# Shaping a minibinder against Tmp1

The target was Tmp1, a bacterial protein, and the starting design was a helical minibinder of 72 residues. The structures and binding effects described here all came from computation, and none was measured.

Target sequence: MTGEAHCGSVSALTLGLPRSCAIPEAKGTLPKGLFARTPLSAKTKQHLAHAIDSITMLALLRPANTGVTLGKRVPEILVMGLRLADGTHDVPADIVELIDAQRKSGIVFVCVRTAEFEGTTREESCFVIRRPMSARAGHAPTFLQFCSDWIPAGEATLEIGGTTTDELWDCLCSQVIFGTADYMDLDVRIVRAGEITVLRAQIAKLEAAHQRAKTQDQRNEAHAKLRKARQQLESLEQMGSND

Starting design: MINFAELTLEELDELLDEMEAAFEEAFEAWEESGMEDDGLLDDVFSDEAFANGFSPFFDILRAYLDKLEEEQ

Co-folded model of the target and the binder:
Amino acid sequence: MTGEAHCGSVSALTLGLPRSCAIPEAKGTLPKGLFARTPLSAKTKQHLAHAIDSITMLALLRPANTGVTLGKRVPEILVMGLRLADGTHDVPADIVELIDAQRKSGIVFVCVRTAEFEGTTREESCFVIRRPMSARAGHAPTFLQFCSDWIPAGEATLEIGGTTTDELWDCLCSQVIFGTADYMDLDVRIVRAGEITVLRAQIAKLEAAHQRAKTQDQRNEAHAKLRKARQQLESLEQMGSND
Amino acid sequence: MINFAELTLEELDELLDEMEAAFEEAFEAWEESGMEDDGLLDDVFSDEAFANGFSPFFDILRAYLDKLEEEQ
């Protein structure tokens, strides 16, 4: 009798994925050494040893087991659990990058931690993906890393969507980034969200400068910059509402 | 070059177990060295079957899963 692989309490089945996508328990656990190929830095190897308790293949999403057809960009998608060691509370971005670099396909990471909550402990998870973004002229493609919120692990789910593995990947990315399976115009939406984030940070800085201003000229300058930045933010947010 | 699709489920299972054990042992030895003797970890990659770590492991795993689906 076979069960499915788990990362803490998380499995393909708790995530809501079909059993046909689940990795068998006996084959799920990956030794950390698989990812430690030279020339990996000593710092990253030590971080892998200290920050990660276990690495588990939870699911493999393929045309045969998802009902989608093979796409051109993403031939398959792995769902991989990272059990964080005690004392590691944040996603270890360098380890996510290390593992993601080993493959040309999509990986949805499920980071699982034990966290303290109101005098007790609970298991929490978040999703992490890395998405290649279109390069600016004269630049190599860059990867952006996105993390969902930490939630109780039993509440974490993923929805299969789209008609090809490319669309399935986009659907999963949208779930991690925006909390929705709607993947329409995903890269446009990602760029706009980043612009909004930058503007909000700029506004926060300008608000602090206005509060600390010691002269009328400083107050007037901060106020003018705030007005302009807030207008830009309103414009971008209205574009997102119409999408 | 081995065509993993030609191996049996049992052969693929054993190969995955052998790779898992080899990499696990190497990493543990490296940890026990105080994370200072990279040779203990690097040696496992000198085996032709293990040379690129996760990529060949995953190719074998994919073949294993394909065989498992065929038997259902």
């Amino acid at each position: 009798m076979t069960g499915e692989a788990h990362c803490g309490s998380v499995s393909a089945l708790t995530l809501g994925l079909p059993r046909s996508c689940a990795i068998p328990e006996a084959k799920g656990t990956l030794p950390k050494g698989l990812f430690a190929r030279t020339p990996l830095s000593a710092k990253t190897k030590q971080h892998l040893a200290h920050a990660i308790d276990s690495i588990t293949m939870l699911a493999l999403l393929r045309p045969a087991n998802t009902g989608v057809t093979l796409g051109k960009r993403v031939p398959e998608i792995l769902v991989m659990g990272l059990r964080l060691a005690d004392g590691t509370h944040d996603v270890p971005a360098d380890i996510v990058e290390l593992i993601d670099a080993q493959r040309k396909s999509g990986i949805v990471f499920v980071c699982v931690r034990t966290a303290e909550f109101e005098g007790t402990t609970r298991e929490e998870s978040c999703f992490v993906i890395r998405r290649p973004m279109s390069a600016r002229a004269g630049h190599a493609p860059t990867f952006l890393q996105f993390c969902s919120d930490w939630i109780p692990a039993g509440e974490a789910t993923l929805e299969i969507g789209g008609t090809t593995t490319d669309e399935l990947w986009d659907c999963l990315c949208s779930q991690v980034i925006f909390g929705t399976a709607d993947y329409m115009d995903l890269d446009v939406r990602i760029v706009r969200a980043g612009e909004i984030t930058v503007l909000r940070a700029q506004i926060a800085k300008l608000e602090a400068a206005h509060q600390r201003a010691k002269t009328q000229d400083q107050r007037n300058e901060a106020h003018a910059k705030l007005r302009k930045a807030r207008q830009q933010l309103e414009s971008l947010e209205q574009m997102g509402s119409n999408d | 070059m081995i065509n993993f699709a030609e191996l049996t489920l049992e052969e693929l299972d054993e190969l995955l177990d052998e790779m898992e054990a080899a990499f696990e042992e190497a990493f543990e030895a490296w940890e026990e060295s105080g994370m200072e003797d990279d040779g203990l970890l690097d040696d496992v990659f000198s085996d032709e079957a293990f040379a690129n770590g996760f990529s060949p492991f995953f190719d074998i795993l994919r073949a294993y899963l394909d065989k498992l689906e065929e038997e259902q």

The binder's helix 1 lay along the target's stretch from Lys27 to Leu34, with binder Phe23 on target Pro31, Gly33 and Leu34, and binder Phe27 reaching target Leu48 and Ala49. From helix 4, binder Phe54, Phe57 and Phe58 covered a largely nonpolar surface that included target Leu30, Leu34, Met57 and Leu78. The shorter helices 2 and 3 met the target's loop from Ala36 to Thr38, and acidic binder residues formed salt bridges with target Lys27, Lys45 and Arg62.

Each variant was made from the running best, initially this design, and compared with it.

## Helices 1 and 4 along the target's Ile23 to Leu34 stretch

Basically, F23L pushed predicted binding downward. Binder Phe23 had packed against target Pro31, Gly33 and Leu34, and leucine kept the proline and leucine contacts but lost the glycine. Glycine leaves the backbone exposed, and a flat ring may cover such a surface better than a branched side chain. Binder Trp30 and Phe45 also lost some packing.

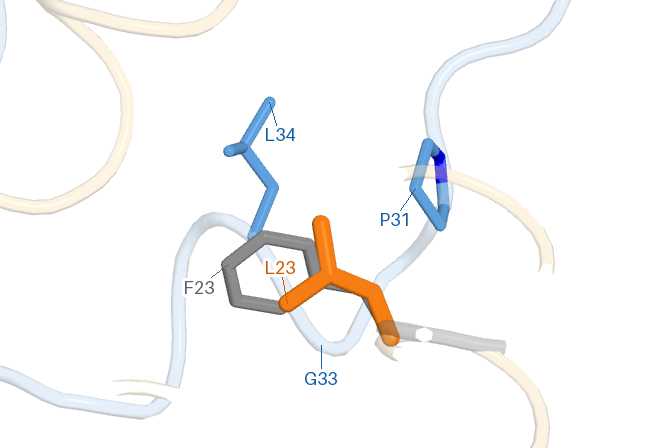
F23L beside target Pro31, Gly33 and Leu34, with the old side chain in gray, the new one in orange and the target's residues in blue. Each close-up shows one of several predicted models, with close polar atoms joined by dashes; the description keeps to bonds found in a majority of the models.

Were the binder to carry L65P, its affinity was expected to fall. Binder Leu65 had rested on target Ile23 and Pro24, whereas proline made no lasting contact. Proline also lacks the backbone hydrogen needed for helical hydrogen bonding, so it may have disturbed helix 4 as well.

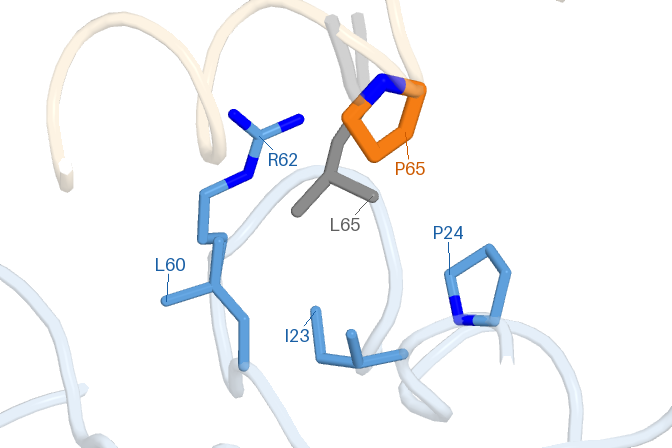
L65P with target Ile23, Pro24, Leu60 and Arg62.

The predicted outcome for F23M+D38G+F57W+F58N was a large loss. The variant could not be placed reliably on the target, so its new contacts were unknown. It replaced three binder phenylalanines that had packed on the target and removed the salt bridge from binder Asp38 to target Lys45. No single substitution could be blamed.

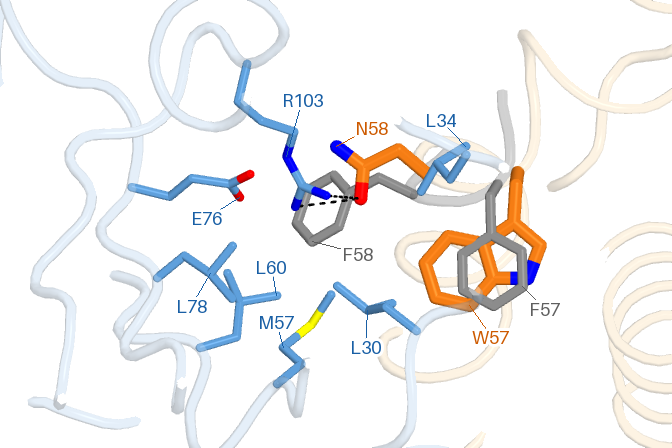
F58N and F57W near target Leu30, Leu34, Met57, Leu78 and Arg103.

Introducing D17Q left the computed affinity about where it was. Binder Asp17 had formed a salt bridge with target Lys27, which the neutral glutamine only grazed. Exposed salt bridges compete with water and often contribute little, and binder Asp13 offered the same lysine another partner. The running best kept Asp17.

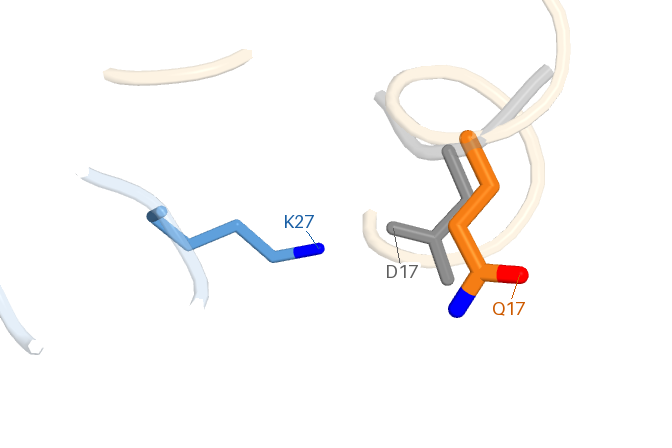
D17Q next to target Lys27.

The L16F+D17N+F27A+F57W variant was compared with the running best, and its predicted binding was judged equivalent. Binder Phe16 still packed on target Lys27, and binder Trp57 on target Leu30 and Leu34, but binder Asn17 gave up the salt bridge. Binder Ala27 lost the ring's packing on target Lys32, Gly33, Leu48 and Ala49, while binder Trp30 and Met35 found new contacts with target Ala36 and Lys45, respectively, and shed others. That rearrangement may have compensated. Nothing was carried forward.

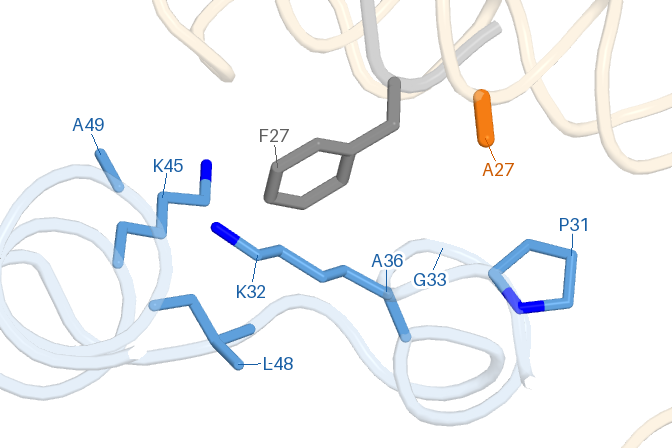
F27A among target Pro31, Lys32, Gly33, Leu48 and Ala49.

## Helix 4 beside target Leu78 and Arg103

Basically, F57M+F58E+R62A+D66N moved predicted binding nowhere. Binder Glu58 gained a salt bridge with target Arg103 but sat close to the like charge of target Glu76. Binder Ala62 and Asn66 lost the salt bridges to target Glu76 and Arg62, respectively, and binder Met57 kept target Leu34 while trading Leu30 for Pro31. Gains and losses may have cancelled, and the starting design remained the running best.

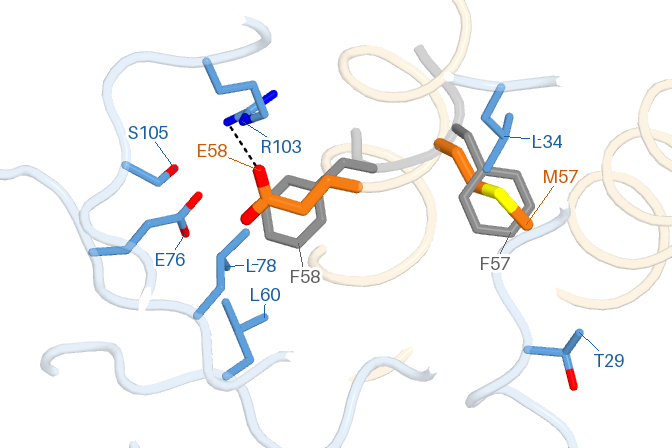
F58E and F57M with target Leu34, Glu76, Leu78 and Arg103.

With F58L in the binder, affinity was predicted to rise. Binder Phe58 had touched target Met57, Leu60, Glu76, Leu78 and Arg103, and leucine kept only Leu78 and Arg103. Contacts appeared elsewhere, however: binder Ser55 packed on target Arg103, binder Glu20 reached target Thr29, and binder Asp13 gained a backbone hydrogen bond with target Lys27.

The smaller side chain may have let the binder settle more closely. The Ser55 and Glu20 contacts had also appeared with glutamate at this position, without a net gain, so staying nonpolar may have mattered too. F58L was carried forward into the new running best.

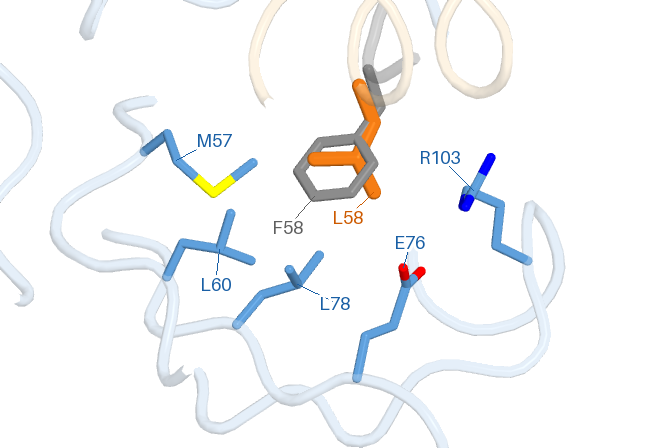
F58L against target Met57, Leu60, Glu76, Leu78 and Arg103.

## The rim of the interface, from target Arg37 to Lys27 and Arg62

For F23A+L41F+G53N+L65A, with the running best as the point of comparison, the modelled result was a loss. Binder Ala23 still touched the same target residues as the ring, though with much less surface to offer, and binder Asn53 picked up target Arg37. Binder Phe41 and Ala65 lost the packing on target Ala36 and Pro24, respectively, and the salt bridge from binder Asp38 to target Lys45 disappeared. Thinner nonpolar packing was a plausible cause, but no one substitution was isolated.

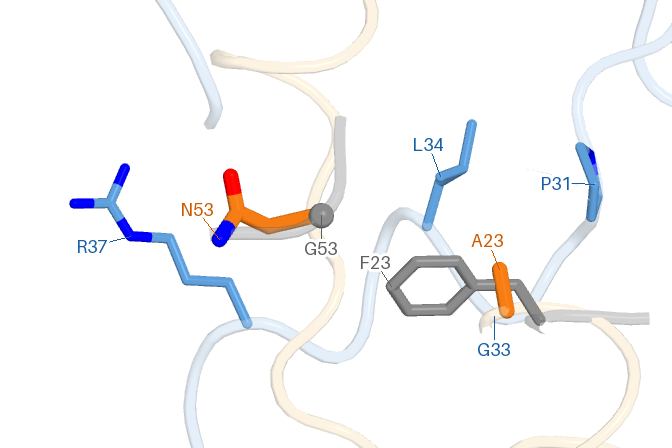
F23A and G53N with target Pro31, Gly33, Leu34 and Arg37.

Introducing D13S kept the predicted affinity level. Binder Ser13 retained the backbone hydrogen bond with target Lys27 and replaced the salt bridge with an ordinary hydrogen bond. A neutral polar partner was apparently enough here, but Asp13 stayed in the running best.

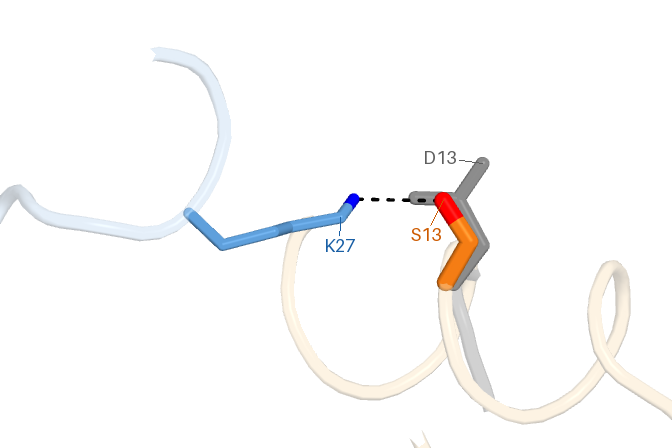
D13S beside target Lys27.

When Y64D was set against the running best, its predicted binding was judged far worse. Binder Tyr64 had packed on target Lys27, and with aspartate no dependable bound arrangement emerged. An acid near a lysine can look attractive, but much of a lysine side chain is hydrocarbon. The ring probably covered that part and may have supported the binder's own fold, jobs that a short, charged side chain does poorly.

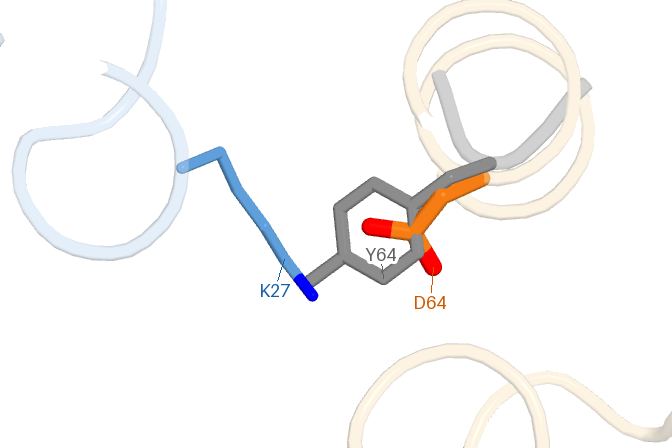
Y64D beside target Lys27.

Basically, D66M left predicted binding unmoved. Binder Asp66 had formed a salt bridge with target Arg62, which methionine merely brushed. That ion pair seemed to add little, and the substitution was not kept.

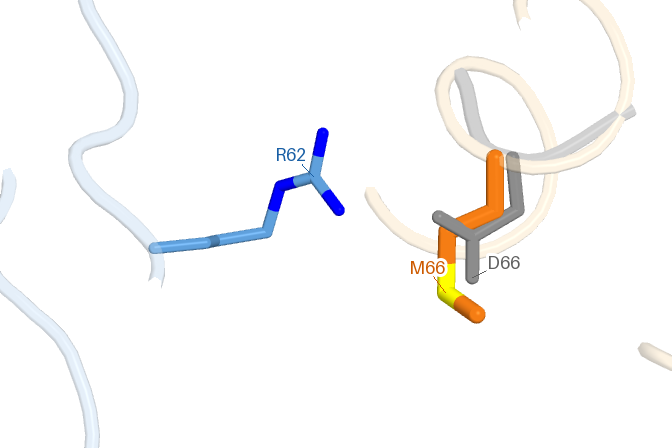
D66M near target Arg62.

## The surface around target Pro31 and Leu34

If the binder carried E20M+F23M+F27R+E31R, its affinity was expected to fall sharply. Binder Met20 only skimmed target Thr29 and Pro31, binder Met23 lost target Gly33, and binder Arg31 found no stable partner. Binder Arg27 touched only target Pro31, leaving the patch from target Lys32 to Ala49 that phenylalanine had covered. Alanine at position 27 had been tolerated in another combination, so losing that ring was unlikely to be the whole explanation. Added positive charge near the target's lysines and the change at position 23 may both have contributed.

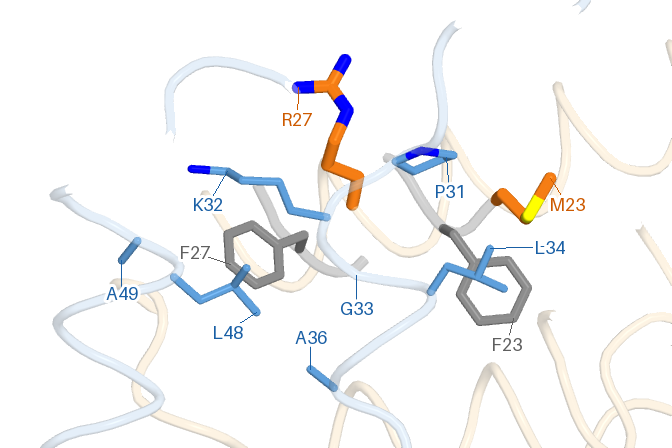
F27R and F23M with target Pro31, Lys32, Gly33, Leu34, Leu48 and Ala49.

The computed outcome for E20P+F54M+L61V+E69S was a large loss. Binder Phe54 had nestled among target Leu30, Leu34, Phe35, Met57, Leu78, Met80, Gln102 and Arg103. Methionine lost target Leu34, Met57 and Met80, along with a hydrogen bond between the binder's backbone and that of Leu34. Binder Pro20 put a helix breaker into helix 1, binder Ser69 lost a salt bridge with target Arg62, and binder Val61 remained as marginal a contact as leucine had been. The underfilled pocket and the proline were the likeliest causes, but they could not be separated.

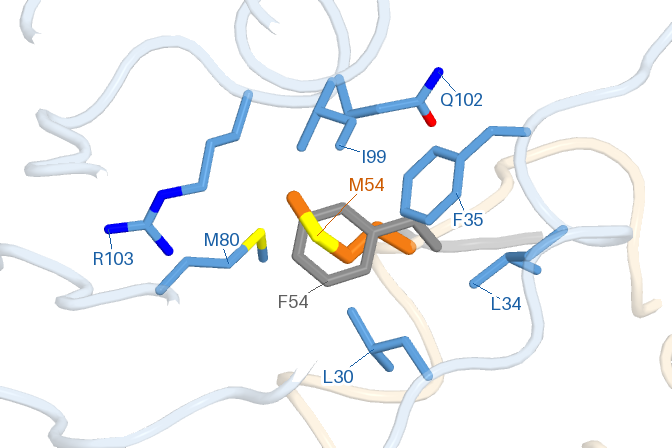
F54M among target Leu30, Leu34, Phe35, Met80, Gln102 and Arg103.

## Helix 4 near target Arg62 and Arg103, and the middle of helix 1

Introducing D66E made no real difference to the predicted affinity. Binder Glu66 kept the negative charge, yet hardly reached target Arg62. As with methionine, losing this salt bridge appeared to cost little. The F58L design remained the running best.

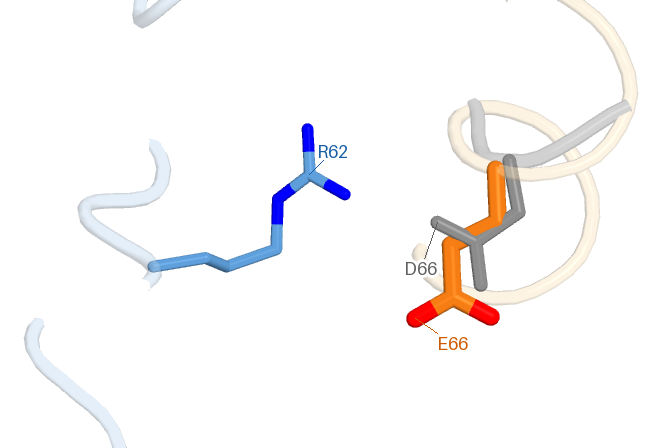
D66E near target Arg62.

The E20Q+F27W+N52G+R62K variant was weighed against the running best, and its predicted binding was judged better. Binder Gln20 stayed on target Pro31 and formed hydrogen bonds to the backbone of target Ala26 and Thr29. Glutamine's amide can donate to backbone carbonyls, which a charged glutamate cannot. Binder Trp27 covered the same target residues as phenylalanine, Lys32, Gly33, Ala36, Leu48 and Ala49, with a larger ring.

Binder Lys62 preserved the salt bridge with target Glu76 and added packing on target Arg62, while binder Gly52 gave up a hydrogen bond to target Arg37. Elsewhere, binder Leu61 packed on target Lys27, and binder Leu41 and Glu69 lost contacts. The new hydrogen bonds and broader ring were plausible sources of the gain, but the credit belonged to the set. All four substitutions entered the running best.

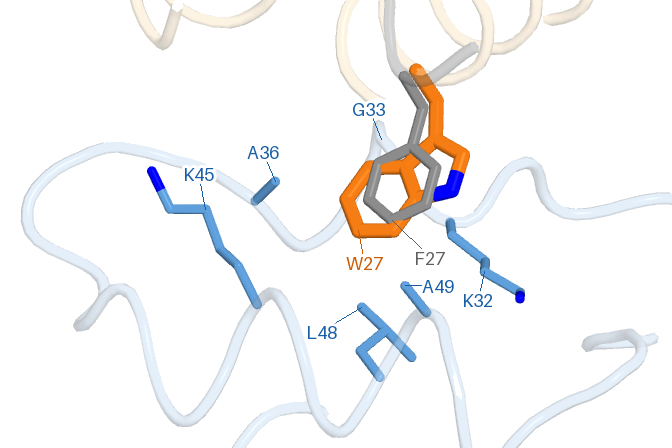
F27W against target Lys32, Gly33, Ala36, Leu48 and Ala49.

Basically, E24Q+W30H+D42I+K62I shifted predicted binding neither way. Binder Gln24 still lay on target Pro31, but binder His30 made only slight contact with target Lys45, and binder Ile42 lost the hydrogen bond to target Thr38. Binder Ile62 kept its packing on target Leu60 and Arg62, shedding both the attraction to target Glu76 and the repulsion from target Arg103. Those two effects may have offset each other. The set was not adopted.

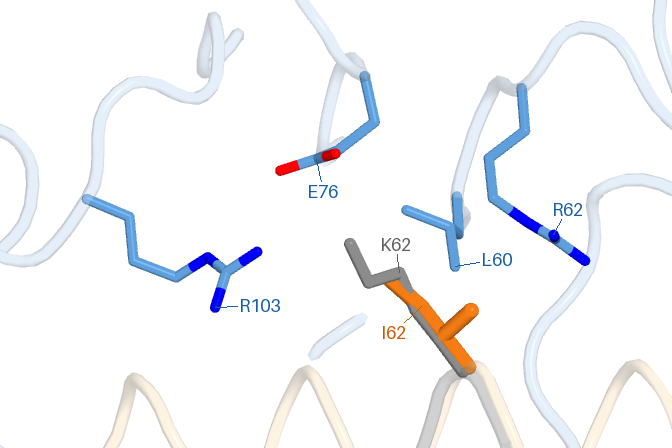
K62I with target Leu60, Arg62, Glu76 and Arg103.

With D59E in the binder, affinity was expected to hold steady. Both acids formed a salt bridge with target Arg103, whose flexible side chain could presumably accommodate either length. Binder Asp59 was retained.

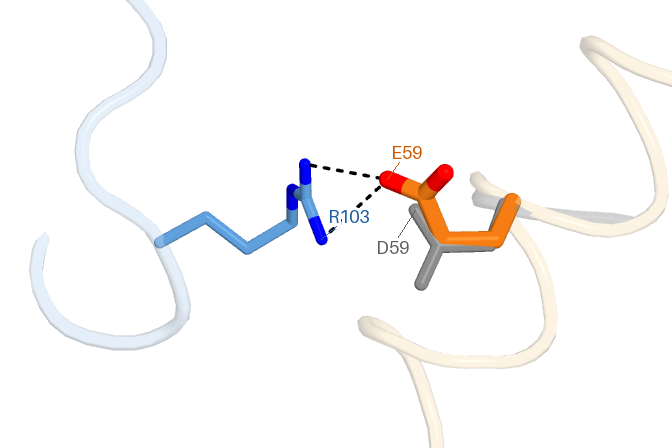
D59E beside target Arg103.

The predicted outcome for E24Q on its own was a wash. Glutamate and glutamine at binder position 24 both packed on target Pro31, suggesting that this contact depended on their shared shape more than on charge. The running best kept Glu24.

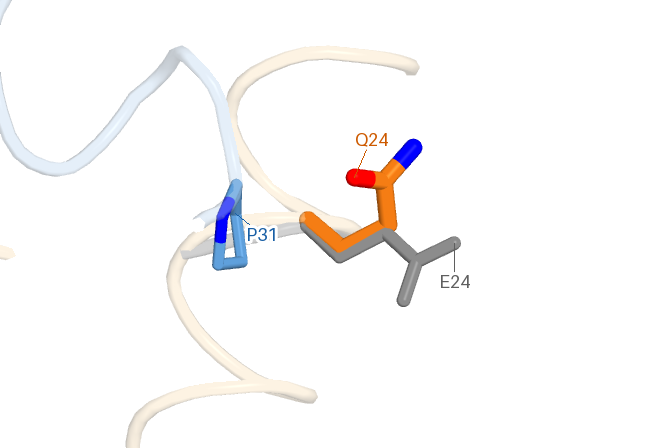
E24Q against target Pro31.

## The complex as a whole

The best design overall carried E20Q+F27W+N52G+F58L+R62K. It was predicted to bind far better than the starting design, and its interface was modelled with confidence.

Final design: MINFAELTLEELDELLDEMQAAFEEAWEAWEESGMEDDGLLDDVFSDEAFAGGFSPFLDILKAYLDKLEEEQ

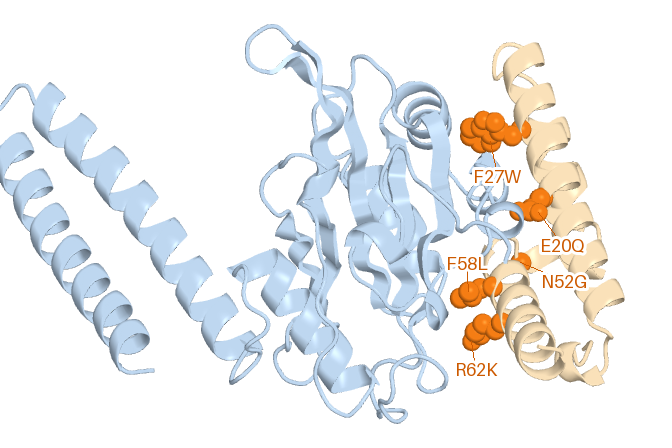
The final complex, with the target in pale blue, the binder in pale orange and the side chains that differ from the start as orange spheres.

## What Tmp1 wants from a binder

The predictions favored a nonpolar center with well-fitted side chains. Single substitutions supported phenylalanine at binder position 23, over target Pro31, Gly33 and Leu34, and tyrosine at 64, along target Lys27. They also supported leucine at 65, on target Pro24, and leucine in place of phenylalanine at 58, against target Leu78 and Arg103. Binder Phe54 filled the pocket around target Leu34 and Phe35 and looked worth preserving, although it was only changed in combination.

With the same caveat, the predictions favored glutamine at binder position 20, where it could bond to the target's backbone, and tryptophan at 27, over target Leu48 and Ala49, both accompanied by Gly52 and Lys62. Position 57 accepted other bulky nonpolar residues in mixed variants. The acids at binder positions 13, 17, 24, 59 and 66 each tolerated replacement with no predicted gain.

The changes to avoid, by these predictions, were proline within the contacting helices, a short acid in place of binder Tyr64, and stripping several nonpolar contacts at once.